# Shaping a nanobody against spm2

A phenylalanine stood out among the leucines, glutamates and lysines of a helix near the start of the target, an aromatic ring in a stretch of aliphatic and charged side chains. That target was the ubiquitin-conjugating enzyme spm2 from Schizosaccharomyces pombe, and the binder was a nanobody (VHH) of 115 residues. Nothing was measured at the bench: both the structures and the outcomes were computed.

Target sequence: MAKVPRNFKLLEELEKGEKGLGESSCSYGLTNADDITLSDWNATILGPAHSVHENRIYSLKIHCDANYPDAPPIVTFVSRINLPGVDGETGKVNPHKIDCLRHWKREYSMETVLLDLKKEMASSSNRKLPQPPEGSTFF

Starting nanobody: QLQLVESGGGLVQAGGSMRLSCAASRNIAGYSVGWHRQAPGKQRELVAKIFRKYAVYADSVKGRFTISRDNTKNTVYLQMNSLKVEDTAVYYCAAEIAGDDYDYWGQGTQVTVSS

Structure prediction before any mutation:
């Protein structure tokens, strides 16, 4: 099967994100509506129920460079979070600590990454970790 | 149901220009609309797609083809410039709602580029 080119894939992700057709606890869209390269994205995760993250909305930035989707996106939390795999100074997600980023496949998407991050927040080892004040940001 | 009707195809010399139209039977503002083409003996390929103001193109047509839409006429256009013999194909318009499993297709319009 022919590989879907980068920009066709990113346009499909934009359509899905704008229509709210993915998981209702996650959202994403272009940071700047004039970004015709479809490279820079804002995203949110609603903190999972039954965790210290519950009812918090986490803001993230996602960068899809020219090699996306052959290469994974670069993901950074804007909202402060205490989570293994997220740099405590910068908010950058370590790709070696998140399943889909560590074993990236080109059929994965930004939604895949957001759902894996939500899964990590809900895990038994992480769901009770003390958290920074709600609304605090890395940058 | 959404119906799509392509028009504007025909014979053109290499280096020439042609504009295809895809008229929709109802408002398409919420749809993603694409132009596909199929040359004899080849698989159908997506050559351009538009969603809102965002237009994307296959590498083979980038810089030569422009997709645009006129929501007041429920019509999507494909402006094809600097045409090459390899652009010869049946061109189809297709529309979808993002995340919907259903696509709507026109019947196609033939574009023939002569040397």
């Amino acid at each position: 099967m022919a590989k879907v080119p980068r920009n066709f894939k990113l346009l499909e992700e934009l359509e899905k994100g704008e229509k709210g057709l993915g998981e209702s606890s996650c959202s994403y869209g272009l940071t700047n509506a004039d970004d015709i390269t479809l490279s820079d994205w804002n995203a949110t995760i609603l903190g999972p129920a039954h965790s210290v993250h519950e009812n918090r909305i986490y803001s993230l930035k996602i960068h899809c460079d020219a090699n996306y989707p052959d290469a994974p996106p670069i993901v950074t939390f804007v909202s402060r979070i205490n989570l293994p795999g997220v740099d405590g100074e910068t908010g950058k997600v370590n790709p070696h600590k998140i399943d889909c980023l560590r074993h990236w496949k080109r059929e994965y998407s930004m939604e895949t990454v957001l759902l894996d991050l939500k899964k990590e927040m809900a895990s038994s080892s992480n769901r009770k970790l003390p958290q920074p004040p709600e609304g605090s940001t890395f940058f | 149901q959404l119906q799509l009707v392509e028009s504007g195809g025909g014979l053109v010399q290499a280096g020439g220009s042609m504009r295809l139209s895809c008229a929709a039977s109802r408002n398409i503002a919420g749809y993603s609309v694409g132009w596909h083409r199929q040359a004899p003996g080849k698989q159908r390929e997506l050559v351009a797609k538009i969603f809102r103001k965002y237009a994307v193109y296959a590498d083979s047509v980038k810089g030569r083809f422009t997709i645009s839409r006129d929501n007041t006429k429920n019509t999507v256009y494909l402006q094809m410039n600097s045409l090459k013999v390899e652009d010869t194909a049946v061109y189809y318009c297709a529309a979808e709602i993002a995340g919907d499993d259903y696509d709507y297709w026109g019947q196609g319009t033939q574009v023939t580029v002569s040397s």

Numbering ran sequentially along each chain, without an antibody scheme. A script chose the replacements, and each mutant was built on and compared with the working design, the best one so far. The starting nanobody could not be placed on the target with confidence.

## Across the three binding loops

For this binder, G99R in CDR3 was predicted to hinder binding, though with some doubt. Arginine added bulk and positive charge where glycine had allowed a flexible backbone. Neither version had a dependable pose, so contacts offered no explanation, and the starting design stayed.

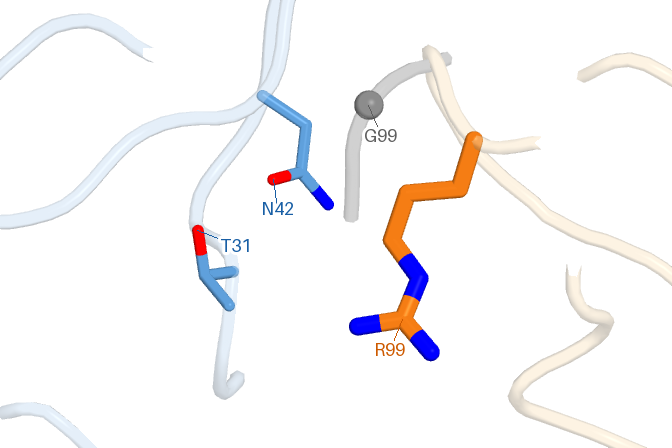
Binder replacement G99R near target T31 and N42, with the old binder laid onto the new pose, the old side chain gray, the new one orange and target residues blue. These views use one predicted model apiece and draw its polar contacts as dashes; only those that persist from model to model count as bonds in the text.

The mutant pairing S32H in CDR1 with K53W in CDR2 was computed to bind more loosely than the working design. Both replacements introduced rings, and one removed a positive charge. The pose remained uncertain and neither could be blamed alone, so both were dropped.

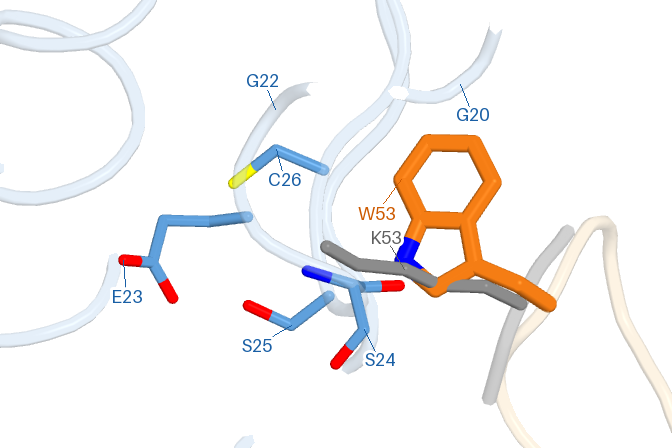
Binder replacement K53W near target G20 and G22 through C26, with the old binder laid onto the new pose.

Mutant K49V, set against the target, showed a predicted loss in affinity. A long, charged CDR2 side chain had become short and hydrophobic, with no trustworthy complex to show why that mattered. The binder kept K49.

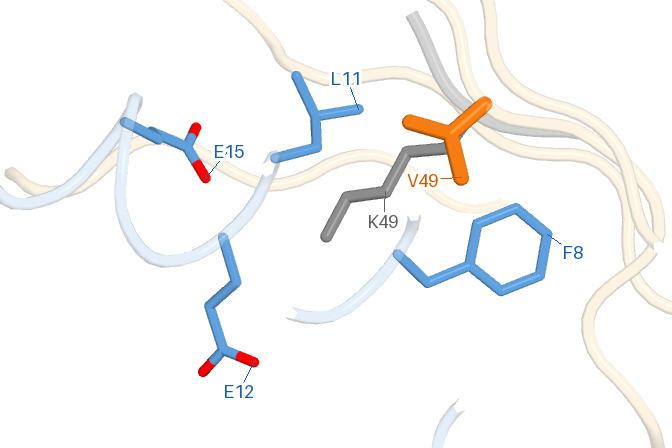
Binder replacement K49V with target F8, L11, E12 and E15.

The thing to know about F51V was that it weakened the modelled interaction. Valine kept this CDR2 position hydrophobic but gave up the broad face of the ring. The nanobody still had no settled placement, and the replacement was discarded.

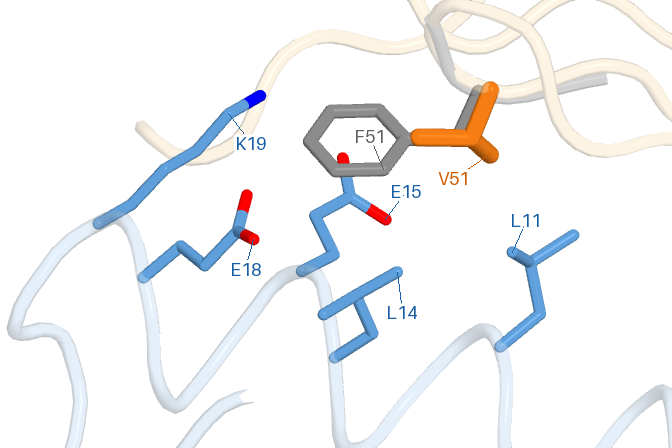
Binder replacement F51V with target L11, L14, E15, E18 and K19.

For F51Y, the computed verdict on binding was unfavorable. Tyrosine preserved the ring and added only a hydroxyl, yet no reliable pose emerged to explain the setback. The working design retained phenylalanine.

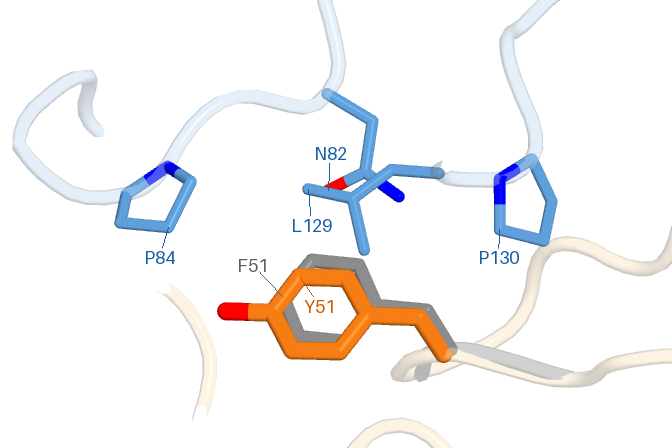
Binder replacement F51Y near target N82, P84, L129 and P130, with the old binder superimposed on the new pose.

In this nanobody, K53F was expected to hinder binding. Like the earlier tryptophan, it put an aromatic ring in place of a CDR2 lysine, this time with no accompanying change. The placement was too doubtful to read contacts from, and the lysine stayed.

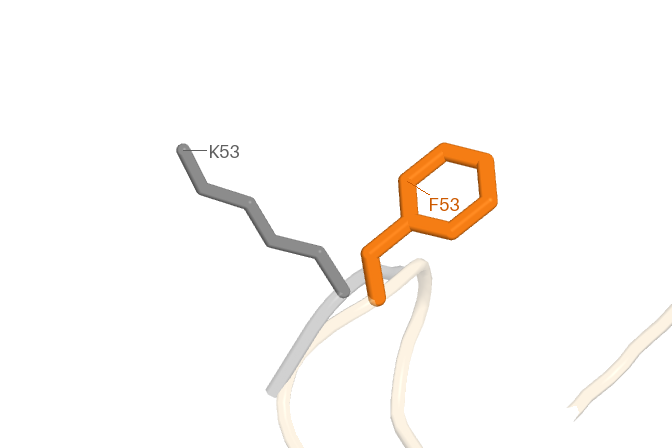
Binder replacement K53F, with the old binder laid onto the new pose and no target residue close enough to draw.

With A29S in CDR1 and Y102G in CDR3, predicted binding was looser than for the working design. One replacement added a hydroxyl, while the other removed a large ring and freed the backbone. Their effects could not be separated or traced to contacts, and neither was kept.

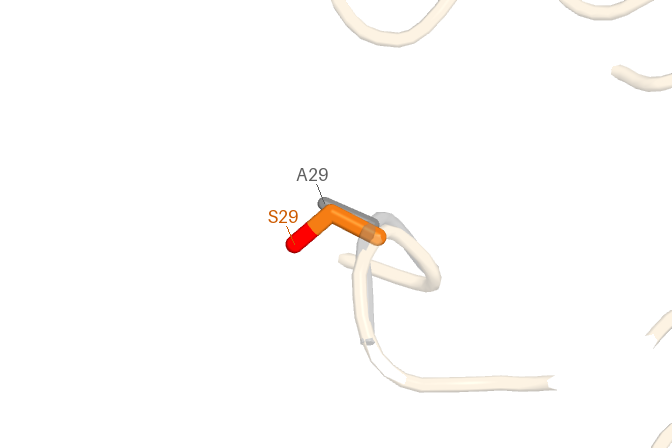
Binder replacement A29S, with no target residue near enough to show.

Mutant R52H came out with a loss in computed affinity. Histidine offered CDR2 less reach than arginine and usually no charge at neutral pH. No credible pose showed whether either difference was responsible, and the arginine remained.

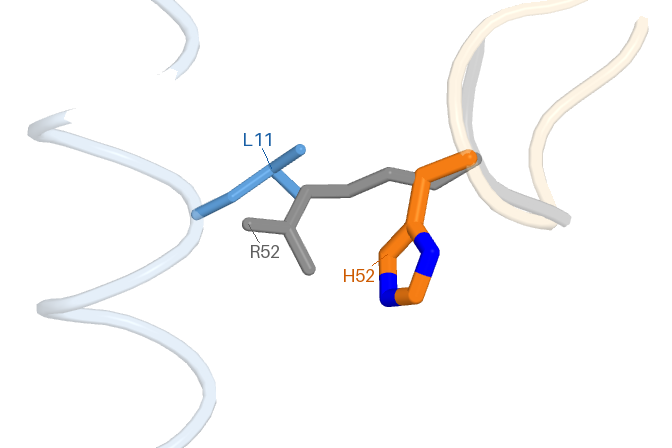
Binder replacement R52H near target L11, with the old binder laid onto the new pose.

The main point about F51R was that it weakened the predicted interaction. It exchanged the CDR2 ring for a flexible, positive side chain, again without a dependable placement. The starting sequence was still the working design.

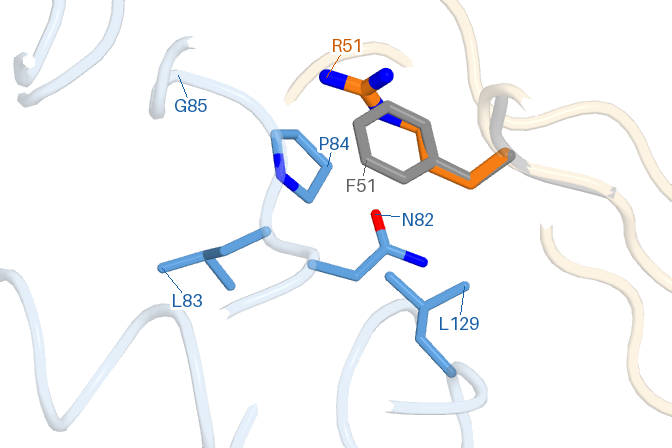
Binder replacement F51R near target N82, L83, P84, G85 and L129, with the old binder superimposed on the new pose.

## CDR2 and CDR3 together

Looking at F51Y in CDR2 together with E96K in CDR3, the predicted verdict was strongly favorable. The nanobody now took a well-defined pose, with binder Y51 lying against L11, L14 and E15 of the target helix and binder K96 forming a salt bridge to target E12.

F51Y alone had fared worse, so the lysine made the difference in this background. A plausible reading was that the old glutamate had been repelled by the acidic helix, and that reversing its charge produced attraction. E96K was never tried alone, which left open whether it needed the tyrosine. Both replacements entered the working design.

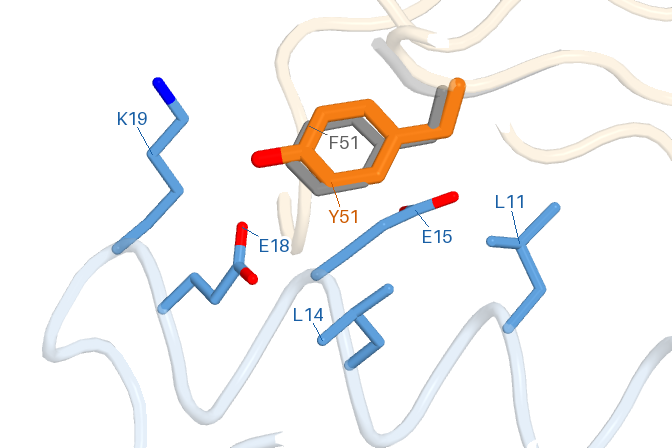
Binder replacement F51Y with target L11, L14, E15, E18 and K19.

For this binder, Y54L in CDR2 with A98Q in CDR3 was predicted to hinder binding severely. Binder Y54 had nestled among target L11, L14, L30, A33 and L38 and hydrogen-bonded to the backbone of A33, while binder A98 had rested against target E15 and K19. After the replacements, the pose was no longer reliable.

Leucine could supply neither the flat ring nor the hydroxyl of tyrosine, and glutamine may have been too large for the space alanine occupied. Either or both could have caused the loss, and both were rejected.

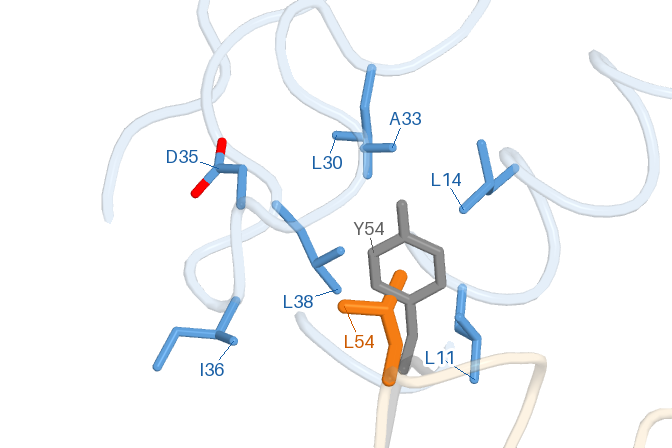
Binder replacement Y54L with target L11, L14, L30, A33, D35, I36 and L38.

## The ends of CDR3 and CDR2

The D103S mutant was computed to bind more tightly than the working design. Neither aspartate nor serine at this CDR3 position made a lasting contact with the target, so contacts did not explain the gain. Shedding a negative charge may have eased the approach to an acidic surface, or the loop may have changed its preferred shape. The serine was carried forward.

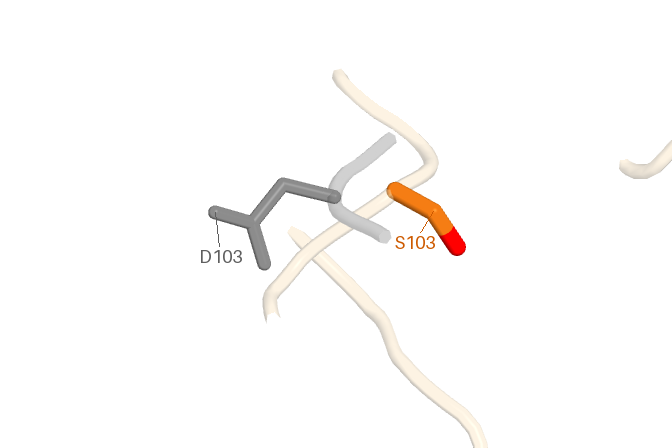
Binder replacement D103S, with no target residue close enough to draw.

Mutant A58M, set against the target, showed a predicted gain in affinity. This CDR2 alanine had already touched target F8, and methionine kept the same partner. Its longer, flexible side chain probably covered more of the ring, and sulfur generally sits well against aromatic groups. Binder R52 stopped packing against target E18, but the mutant still became the working design.

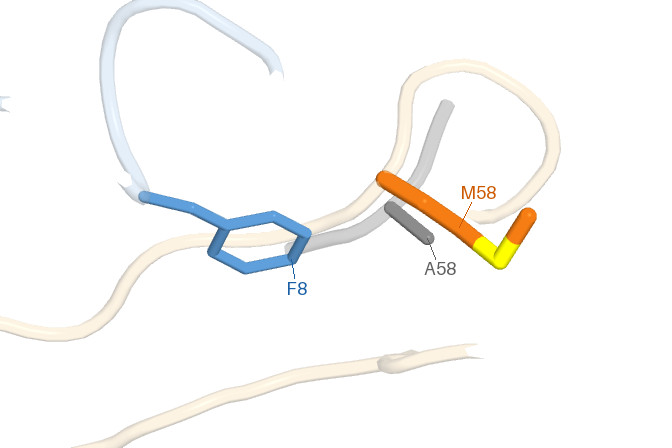
Binder replacement A58M beside target F8.

## The loops along the target helix

The thing to know about A98R with G99Q was that the pair greatly weakened the modelled interaction. In CDR3, A98 had sat against target E15, and the backbone of G99 had hydrogen-bonded to the same glutamate. The new arginine only grazed target K19 and L21, and the glutamine just brushed L21.

The changes spread beyond that loop. Binder K49 and M58 lost their packing on target F8, and binder Y51 traded packing on target E18 for K19. Binder G30 gained a backbone hydrogen bond to target K19, and binder R52 packed on target E18 again. This suggested that the larger side chains had shifted the nanobody along the helix, though their separate roles were unknown. Neither was kept.

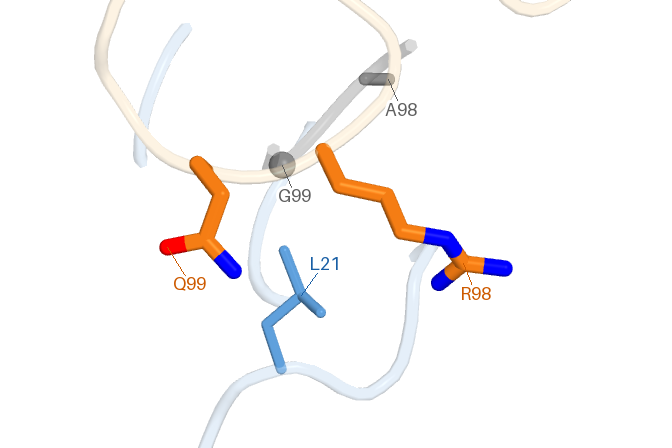
Binder replacements A98R and G99Q near target L21, with the old binder laid onto the new pose.

For A55G, the computed verdict on binding was about neutral. This CDR2 position had no consistent target contact with or without its methyl group. Elsewhere, binder R52 gained packing on target E18 and the backbone of binder G99 gained a hydrogen bond to target K19, while binder K49 came away from target F8 and binder D100 lost its salt bridge to target K19. These shifts may have roughly cancelled, and the working design kept alanine.

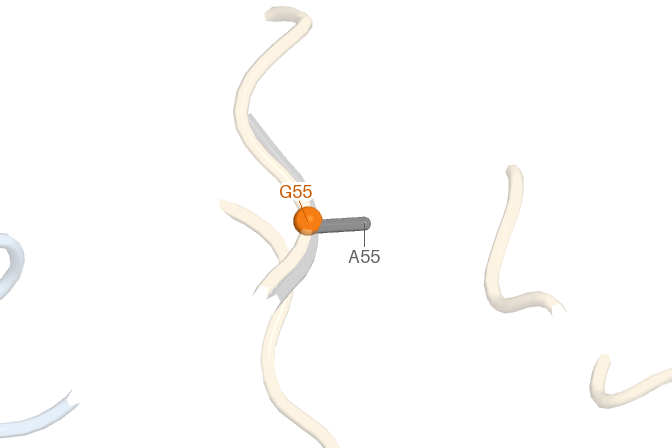
Binder replacement A55G, with no target residue near enough to show.

In this nanobody, R52A was predicted to hinder binding sharply. The CDR2 arginine had formed a salt bridge with target E18, and with alanine there the binder could no longer be placed confidently. Histidine had also fared worse in the starting design, so both results fitted a need for a long, positive side chain. The arginine stayed.

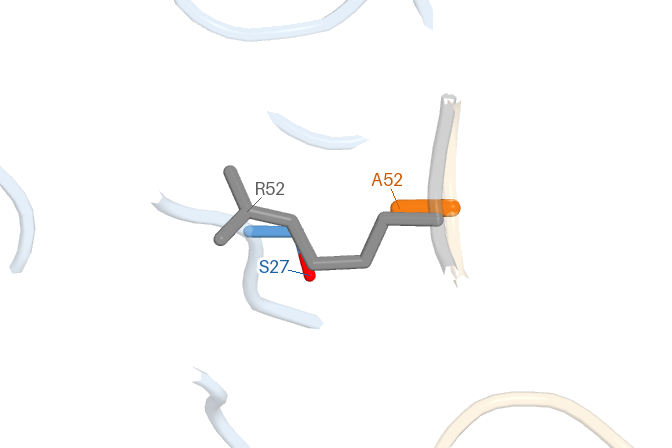
Binder replacement R52A near target S27, with the old binder superimposed on the new pose.

## The whole interface

The best design carried F51Y, A58M, E96K and D103S. It was predicted to bind far better than the starting nanobody, with a confidently modelled interface.

Final nanobody: QLQLVESGGGLVQAGGSMRLSCAASRNIAGYSVGWHRQAPGKQRELVAKIYRKYAVYMDSVKGRFTISRDNTKNTVYLQMNSLKVEDTAVYYCAAKIAGDDYSYWGQGTQVTVSS

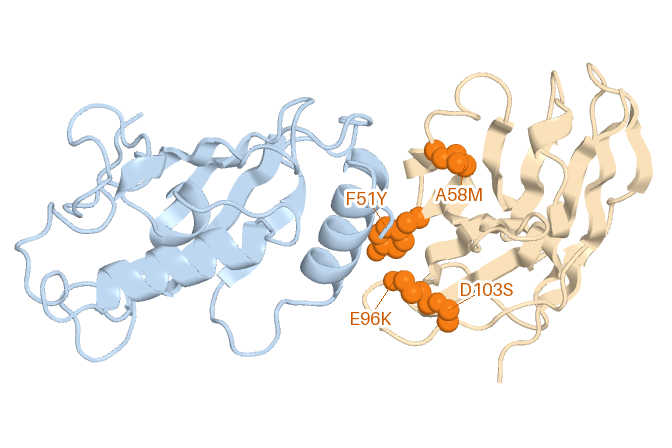
The whole final complex, with the target pale blue, the binder pale orange and the side chains that differ from the start as orange spheres.

The predictions favored a binder that covered the target's hydrophobic patch. Binder L46, K49, V56 and M58 gathered around target F8, with methionine preferred to alanine at position 58. Binder Y51 and Y54 both lay against target L11 and L14, and each added a hydrogen bond, to target E18 and the backbone of target A33 respectively. Tyrosine at position 51 was favored only in the company of E96K.

They also favored positive side chains opposite the target's acids. Binder K49 and K96 formed salt bridges with target E12 and E15, binder R52 with target E18, and binder K53 with target D34. Binder S32 added a hydrogen bond to target E15, and binder D100 paired with target K19. Small residues at binder positions 98 and 99 appeared to let CDR3 lie close to the helix, and serine was preferred to aspartate at 103.

On this computed evidence, the things to avoid in the binder were an acid at position 96 and the loss of positive charge at 49, 52 or 53. Enlarging positions 98 and 99 or giving up the tyrosine at 54 also looked costly, although that warning rested mostly on paired replacements.